The target is ubiquitin-related modifier 1 homolog from Oryza sativa subsp. japonica.

Target sequence (residues cited without a prefix): MHLTLEFGGGLELLLEKSTKVHKVDLQPNDGDGKVVMKGLLAWVKSNLIKERPEMFLKGDSVRPGVLVLINDCDWELCGGLDAELEEKDVVVFISTLHGG

Starting antibody Fv (residues prefixed VH or VL, numbered sequentially along each chain): VH: QVQLVESGGGVVRPGRSLRLSCAASGFTFRKYEMNWVRQAPGKGLEWVAYISKKGSRTYYRDSVKGRFTISRDDSKNTLYLQMNSLRTEDTAVYYCARYTTTGSGGSLDAQAMDVWGLGTTVTVSS VL: DIVMTQSPLSLSVTPGEPASISCRSSQSLLTITGNNYLDWYLQKPGHSPQLLIYLASNRASGVPDRFSGSGSGTEYTLKISRVEAEDVGVYYCMQSYDTRDTFGQGTKLEIK

Folding the sequences together gives this model.
Amino acid sequence: MHLTLEFGGGLELLLEKSTKVHKVDLQPNDGDGKVVMKGLLAWVKSNLIKERPEMFLKGDSVRPGVLVLINDCDWELCGGLDAELEEKDVVVFISTLHGG
Amino acid sequence: QVQLVESGGGVVRPGRSLRLSCAASGFTFRKYEMNWVRQAPGKGLEWVAYISKKGSRTYYRDSVKGRFTISRDDSKNTLYLQMNSLRTEDTAVYYCARYTTTGSGGSLDAQAMDVWGLGTTVTVSS
Amino acid sequence: DIVMTQSPLSLSVTPGEPASISCRSSQSLLTITGNNYLDWYLQKPGHSPQLLIYLASNRASGVPDRFSGSGSGTEYTLKISRVEAEDVGVYYCMQSYDTRDTFGQGTKLEIK
Repeated sequence: MHLTLEFGGGLELLLEKSTKVHKVDLQPNDGDGKVVMKGLLAWVKSNLIKERPEMFLKGDSVRPGVLVLINDCDWELCGGLDAELEEKDVVVFISTLHGG
Repeated sequence: QVQLVESGGGVVRPGRSLRLSCAASGFTFRKYEMNWVRQAPGKGLEWVAYISKKGSRTYYRDSVKGRFTISRDDSKNTLYLQMNSLRTEDTAVYYCARYTTTGSGGSLDAQAMDVWGLGTTVTVSS
Repeated sequence: DIVMTQSPLSLSVTPGEPASISCRSSQSLLTITGNNYLDWYLQKPGHSPQLLIYLASNRASGVPDRFSGSGSGTEYTLKISRVEAEDVGVYYCMQSYDTRDTFGQGTKLEIK
């Protein structure tokens, strides 16, 4: 499965060379060939995060204050951790600052 | 034998519509991602549109976005391209092309176009 | 979009001699898992394109072993060890790294 992952709001600083846009080629887990957001987060932790994973993740999910979009739609509208990903999906992670 | 056959090309005036069809045979159509690629007379290849295996994801080159619609009917083993508001610069041979389902190391798709149709000609002129 | 630049755009080769075609991308086509999403296609005169090489270096089924692909990142090369008359046509590189595929301009290979 081929996905585009985008990191912003300073999350890119946790990645090699502060790279914001990542094209990834994931192999689905066994059985039905599905990739869900929980699995993607685990993959990102293991393969892309170089330092301070607590700035991005809490438990099996994102840290509070991280916005997650799947094709410009808030991931909670698509099932959150159980949201199923499809070929060429764009997943955006943005750390938000609540100054106001 | 694996085969793709395009049809529906023709000569039309600017602003008109055409629908291209691509009939697939010799393979399990629903298991493949599909593309349209065009070639203007005397010019190079230009990718036009993509559709995922399930048909739930479509992508287009910018110059056709909003005018062209790629679709598939897996019950008929057929890929379509609906072309609206045609322009003279859309004049080309249109190929349907299948992405391969095999790449390095197992189930990962290489996203290479391993089977191409014969092409259908679209001419848009005044 | 990722720009693909081929060199040369035209090539005239004596039969039996080697040929080499270069393709450069405006950004890396290499994924973190080590795959280069770069293909080579041949369009013979009057025919549809045919796949020669996928993932930079893998020959498609039925492609003679005189064709080889190499490269990584932003620079890729197609080599023909001994050009034959049937190799005449236009060669295209293509990237499928981005959501929107893009082709190089094409390289026309002719026999001297």

All structures and binding outcomes described here are computed, and none is measured.

Due to VH D109→Y + VL I32→T + VL Y37→R, the predicted interaction is greatly reinforced. VH 109 trades a backbone hydrogen bond to H2 for packing against M1, L26 and Q27. VL 32 leaves W43 and L48 to hydrogen-bond with H22 and the K23 backbone. VL 37 exchanges hydrogen bonds to H2 and D25 for a salt bridge with D25, while still resting against H2. Added packing and charge pairing may both help, although no single swap can be credited. This mutant becomes the working design.

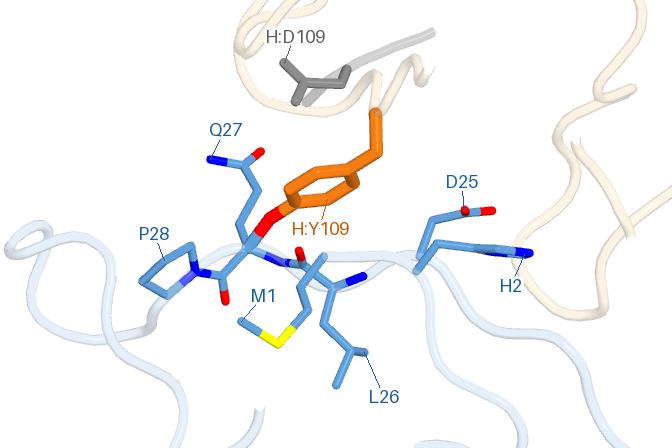
VH D109→Y near target M1, H2, L26 and Q27, with the old side chain gray, the new one orange and target residues blue. Here and below, any dashes link polar atoms that lie close in one sampled model; a bond that most other predictions lack is treated as absent in the text.

As long as VH Y59→D + VL T31→E is included, the binder is expected to fall far short of the working design. VH Y59 normally lies against K88, and VL T31 touches K23 and hydrogen-bonds to D25. The mutant cannot be placed reliably, so its contacts are unknown, but a carboxylate beside D25 would plausibly be repelled.

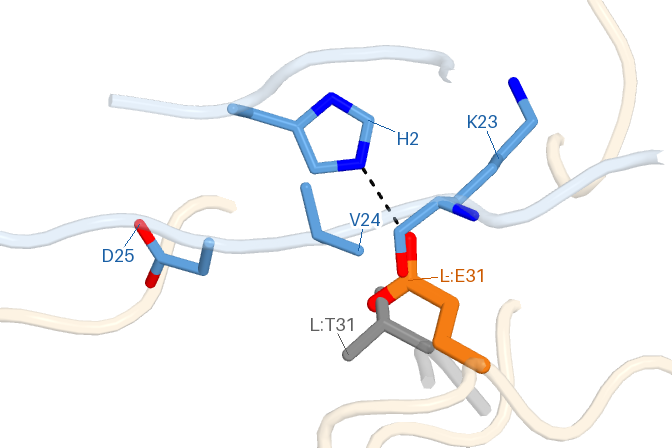
VL T31→E beside target K23, V24 and D25.

For VH S52→L + VL T32→S, the predicted call is sharply reduced binding. The model settles on no dependable arrangement. Leucine lacks the hydroxyl that lets VH S52 bond to E86, whereas serine could in principle preserve the bonds of VL T32 to H22 and K23. The two effects are not separated.

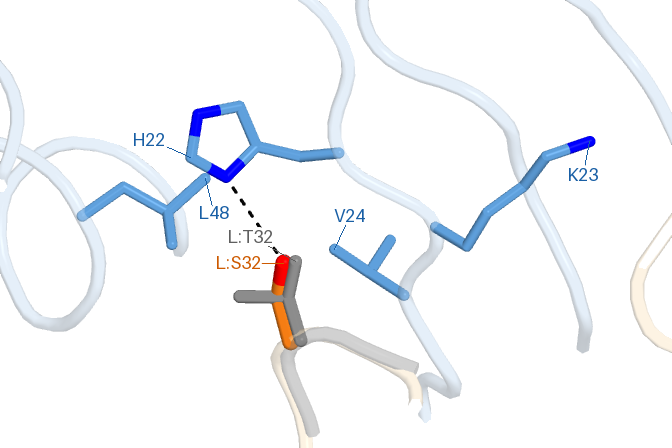
VL T32→S beside target H22, K23 and V24.

Computed against the working design, VL T32→Y is negative for binding. Tyrosine keeps the backbone bond to K23, packs against H22, V24, W43 and L48, and bonds to the N47 backbone. However, the hydrogen bond to H22 disappears and VH Y109 leaves M1. The broader packing apparently does not replace a small, well-placed polar group.

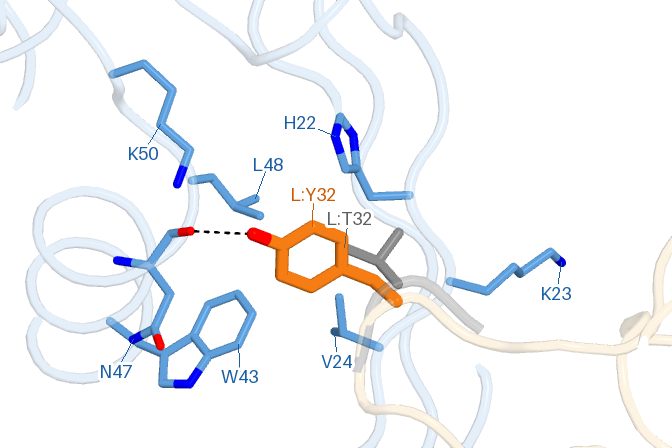
VL T32→Y among target H22, V24, W43, N47 and L48.

Modelling of VH E33→K against the target places it far below the working design. Lysine turns a like-charge approach to E87 into a salt bridge, which looks favorable in isolation. Meanwhile, VH Q111 loses its hydrogen bond to E87 and VL T31 its packing on D25. Lysine may disturb the existing bonds around E87, but other contacts are gained, and the size of the drop is unexplained.

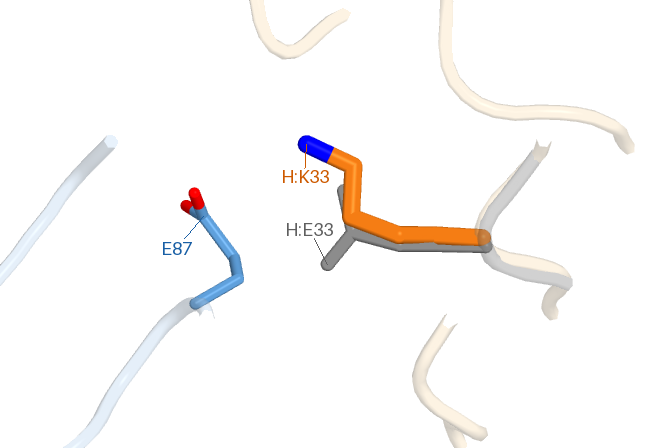
VH E33→K next to target E87.

With VH R57→H, the modelled binder may well hold the target less avidly. Arginine forms salt bridges with E86 and D89, whereas histidine touches K88 and hydrogen-bonds to D89 and the E87 backbone. VH K54 picks up a bridge to E86, but VH S52 loses its bond there. A shorter, mostly neutral side chain seems a poorer match for this acidic loop.

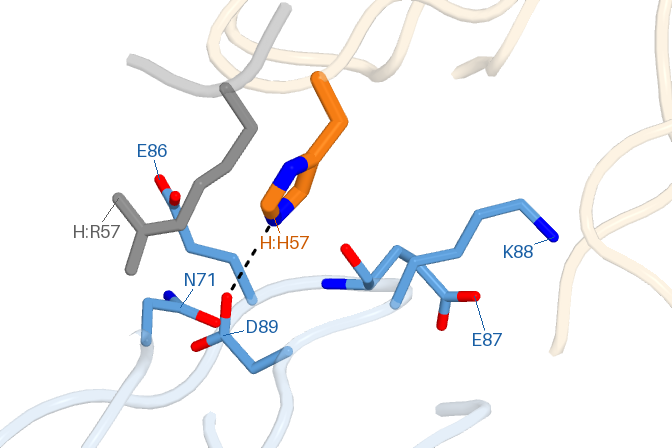
VH R57→H facing target E86, E87, K88 and D89.

Due to VH Y50→H + VL Y97→N, the computed interaction is probably undermined. VH 50 stays against K88, while VL 97 gives up ring packing on K23 and is left with hydrogen bonds to H2 and K23. The salt bridge from VL D98 to K23 and the bond from VH Q111 to E87 also vanish, which could account for a decline.

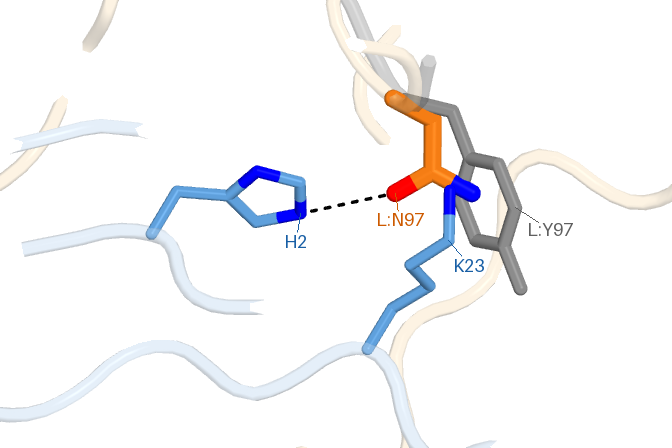
VL Y97→N near target H2 and K23.

As long as it carries VL T32→G + VL N35→K, the binder is predicted to underperform the working design badly. No trustworthy pose emerges. Glycine removes the side chain that bonds to H22 and may loosen the loop. Lysine complements D25 in charge, but may be too long for the space where VL N35 bonds to that residue.

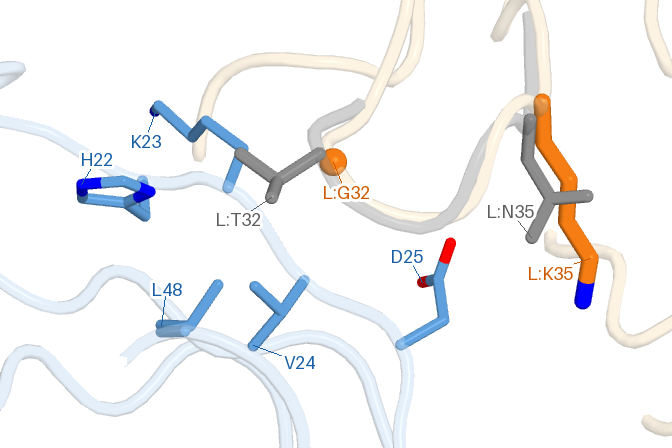
VL T32→G + VL N35→K along target H22, K23, V24 and D25.

The prediction for VH Y59→L + VH Y109→I is enhanced binding. Leucine preserves the packing against K88, and isoleucine shifts from M1, L26 and Q27 to D25. VH Y50 gains packing and a backbone-directed hydrogen bond at E87, and VH S52 settles against E86, although VH R57 loses its bridge to E86. The smaller aliphatic side chains may let the heavy chain seat better on this loop. Both swaps join the working design.

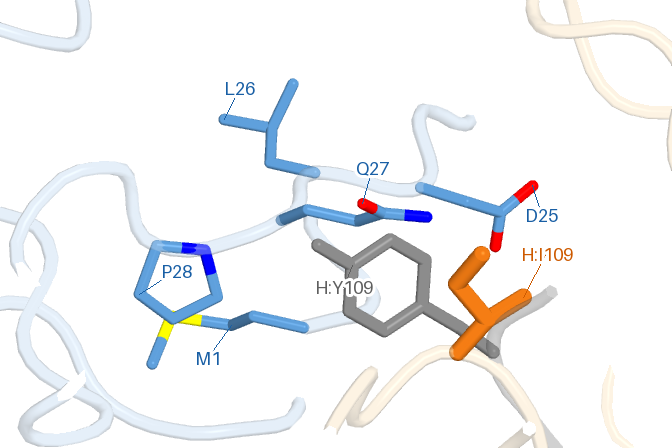
VH Y109→I near target M1, D25, L26 and Q27.

Computed relative to this new working design, VH I109→E + VL R37→Y is strongly negative for binding. VH 109 exchanges its packing on D25 for a backbone bond to H2, and VL 37 returns from a salt bridge to hydrogen bonds with H2 and D25. VH Y50 also loses hold of E87. Adding an acid while removing a base probably suits this acidic surface poorly.

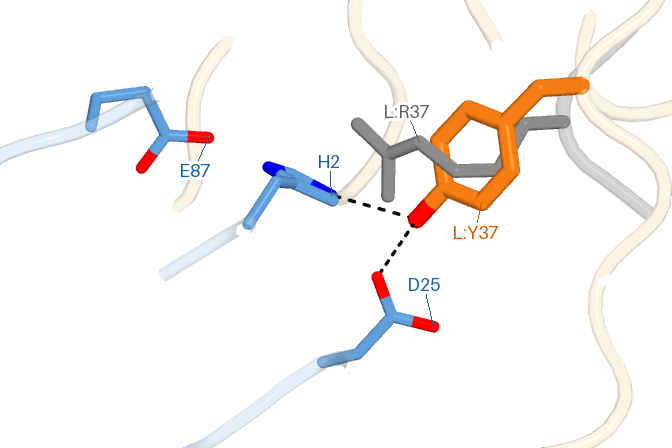
VL R37→Y with target H2, D25 and E87.

Evaluation of VH I109→Y places its predicted binding below that of the working design. The restored tyrosine reaches M1 and E87 instead of D25, while VH Y50 loses its contacts with E87 and VH S52 its packing on E86. This lone reversion supports isoleucine when VH L59 is present, perhaps because the larger ring shifts how E87 meets the binder.

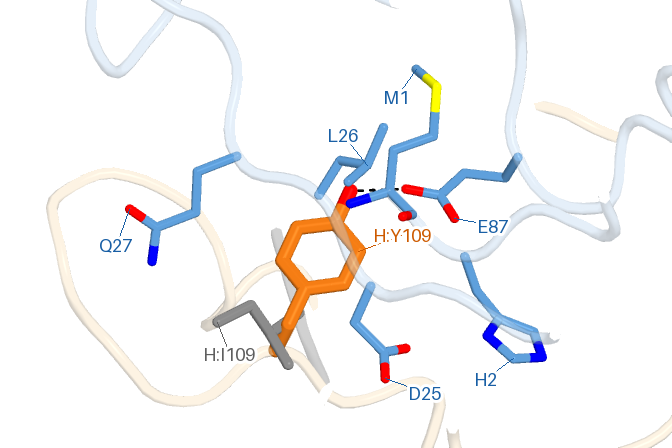
VH I109→Y among target M1, D25 and E87.

With VH Y50→K + VH R57→L, the binder is expected to engage the target far less avidly. In the working design, VH Y50 lies against E87 and K88, and VH R57 bonds to N71, D89 and the K88 backbone. The mutant's placement is uncertain, but leucine cannot supply those polar contacts, and lysine would bring positive charge close to K88.

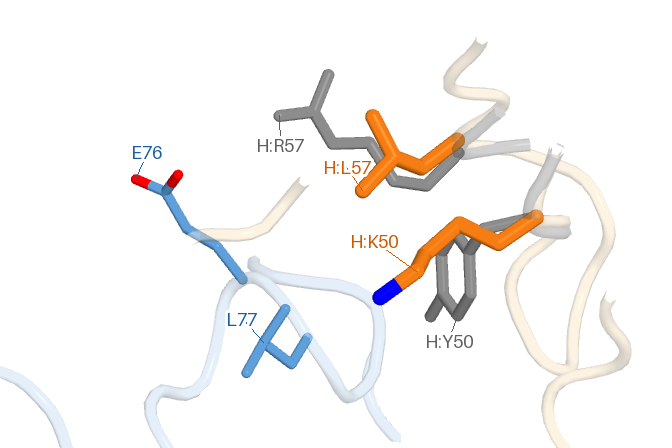
VH Y50→K + VH R57→L near target E76 and L77, with the old binder laid onto the new pose.

Due to VL T33→K + VL Y97→W + VL T99→D, the predicted interaction is severely weakened. VL T33 ordinarily fits against V24 and W43 and bonds to D25, VL Y97 contacts H2 and K23, and the VL T99 backbone bonds to K88. Larger side chains may crowd this surface, but without a reliable model of the complex the cause remains open.

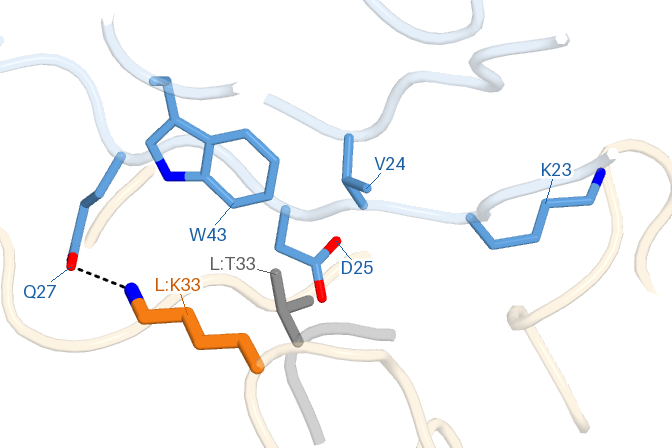
VL T33→K beside target V24, D25 and W43.

As long as VH I109→Y + VL D98→Y is present, predicted binding trails the working design by a wide margin. The complex is too uncertain to show new contacts. VH I109→Y alone is less damaging, so the further loss points to the VL swap, plausibly because tyrosine cannot form the salt bridge that VL D98 makes with K23.

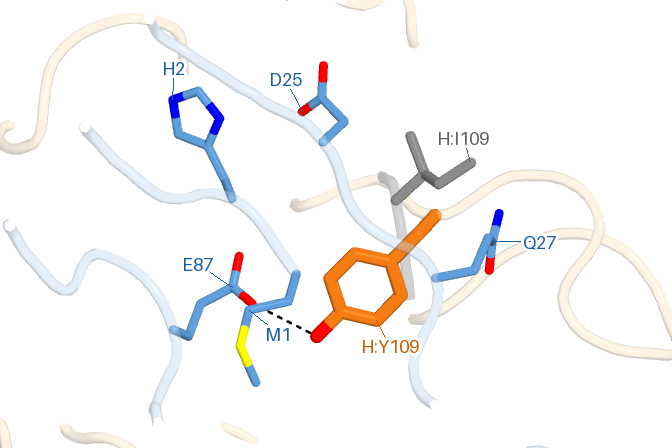
VH I109→Y near target M1, H2, D25, Q27 and E87.

For VH L59→Y + VH I109→D + VH Q111→V, the predicted call is reduced binding. VH 59 still meets K88, but aspartate at VH 109 leaves D25, bonds to the M1 backbone and approaches the like-charged E87. Valine only grazes E87, where glutamine makes a hydrogen bond. These changes around E87 may outweigh the recovered bridge between VH R57 and E86.

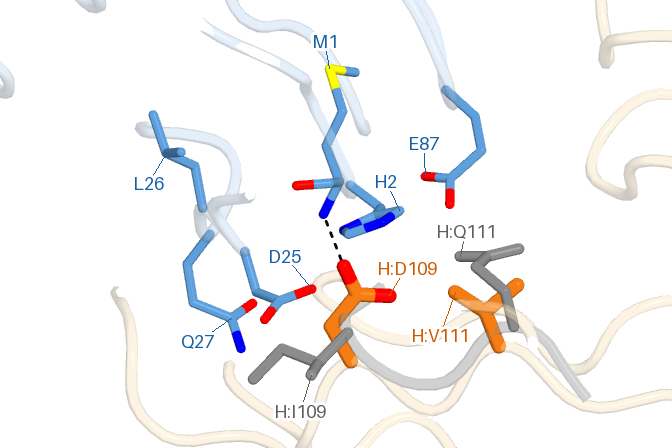
VH I109→D + VH Q111→V around target M1, D25 and E87.

Compared computationally with the working design, VH L59→Y + VL R37→Y is unfavorable for binding. Packing on K88 persists, but hydrogen bonds replace the salt bridge from VL 37 to D25. VH R57 regains E86, while VH Y50 and VH S52 lose their bonds to E87 and E86, respectively. The result fits a preference for positive charge opposite D25, although either reversion could contribute.

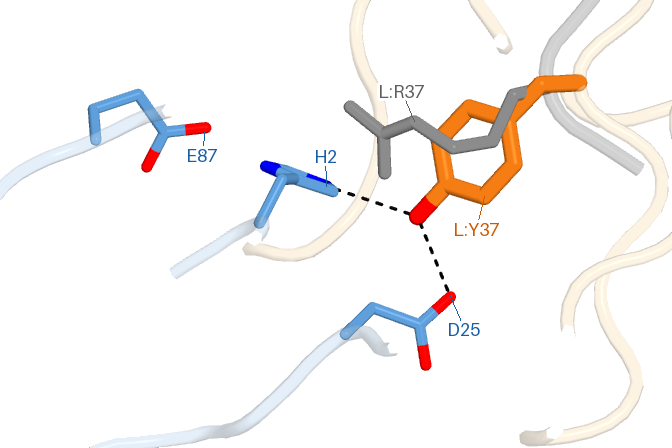
VL R37→Y facing target H2 and D25.

Modelling of VH Q111→N against the target places it above the working design. Asparagine, one methylene shorter, retains both the hydrogen bond and the packing with E87, and VH Y50 ceases to pack on that residue. The contacts do not explain the gain, though a shorter amide may lose less flexibility on binding. The swap is carried forward.

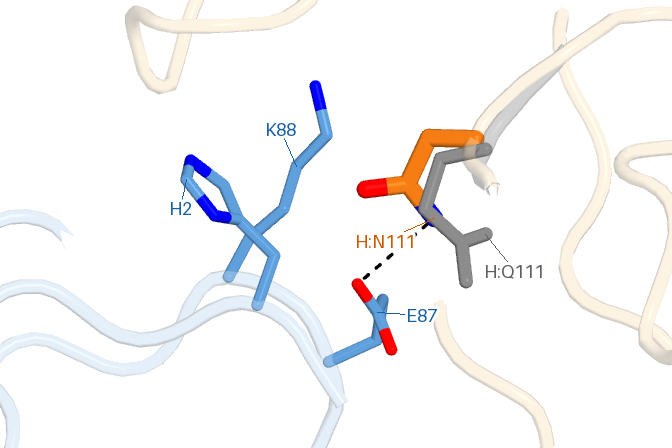
VH Q111→N near target H2, E87 and K88.

With VH Y50→K, the modelled binder may well hold the target much less avidly. Lysine still lies against K88, but now sets one positive charge beside another and lacks the bond to the E87 backbone. VH R57 also loses its bond to N71 while regaining E86. Repulsion and loss of the tyrosine ring are both plausible causes.

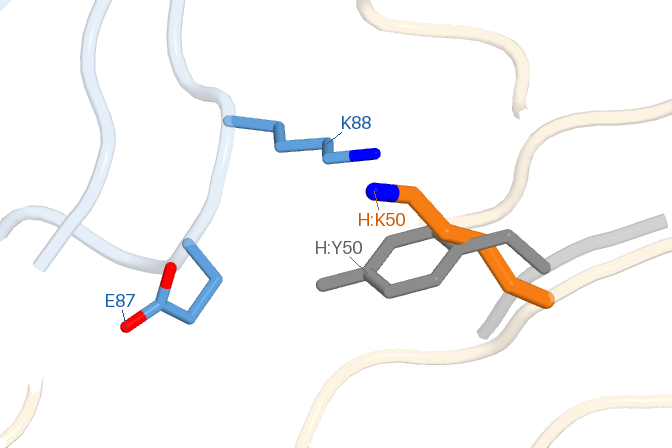
VH Y50→K next to target E87 and K88.

Due to VH E33→G + VL R37→L, the computed interaction is heavily undermined. Glycine removes the like-charge approach to E87 but makes no lasting contact of its own. Leucine still touches H2 but cannot bridge to D25, and both VH I109 and VL T33 lose their packing there. A loosened grip on D25 is a reasonable inference, although the missing VH side chain may also matter.

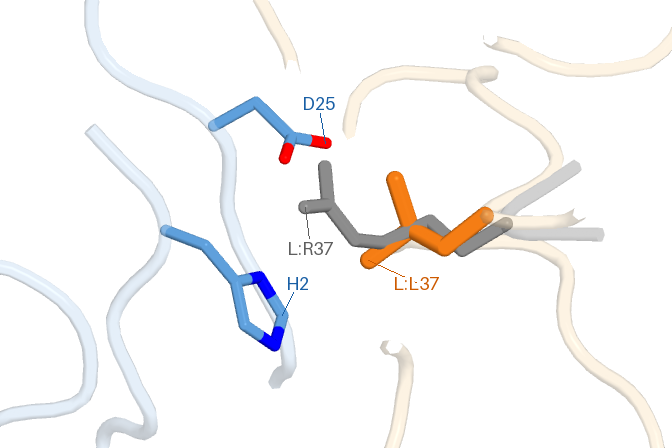
VL R37→L beside target H2 and D25.

The best design overall carries VH Y59→L + VH D109→I + VH Q111→N + VL I32→T + VL Y37→R. It is predicted to bind far better than the starting Fv, and its interface is modelled with confidence.

Final sequence: VH: QVQLVESGGGVVRPGRSLRLSCAASGFTFRKYEMNWVRQAPGKGLEWVAYISKKGSRTLYRDSVKGRFTISRDDSKNTLYLQMNSLRTEDTAVYYCARYTTTGSGGSLIANAMDVWGLGTTVTVSS VL: DIVMTQSPLSLSVTPGEPASISCRSSQSLLTTTGNNRLDWYLQKPGHSPQLLIYLASNRASGVPDRFSGSGSGTEYTLKISRVEAEDVGVYYCMQSYDTRDTFGQGTKLEIK

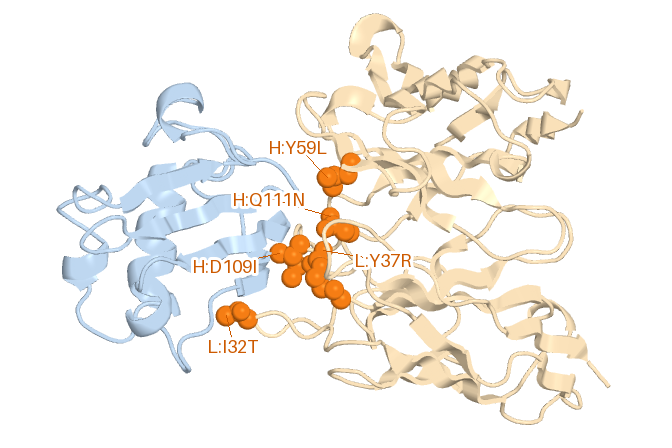
The whole final complex, with the target pale blue, the binder pale orange and side chains that differ from the start as orange spheres.

The predictions favor a binder that holds two parts of this target: the strand from H22 to D25, together with H2, and the largely acidic loop from E84 to D89. On the strand, they favor small polar side chains, with VL T31, VL T33 and VL N35 bonding to D25 and VL T32 to H22. Complementary charges complete this side, with VL R37 opposite D25 and VL D98 opposite K23, while the aliphatic VH I109 packs against D25.

On the loop, the favored arrangement has hydroxyls at VH S52 and VH S56 for E86, arginine at VH 57 for D89 and N71, and a short amide at VH 111 for E87. VH Y50 and VH L59 provide uncharged packing for K88.

The predictions argue against a bulky ring at VL 32 and lysine at VH 50. They also disfavor acids at VL 31 or VH 109 and removal of the VL 37 arginine, although that evidence comes only from combined swaps. Charge matching alone is an unreliable guide, since glutamate at VH 33 is strongly preferred to lysine even beside E87. A new contact is best judged together with the neighboring contacts it displaces.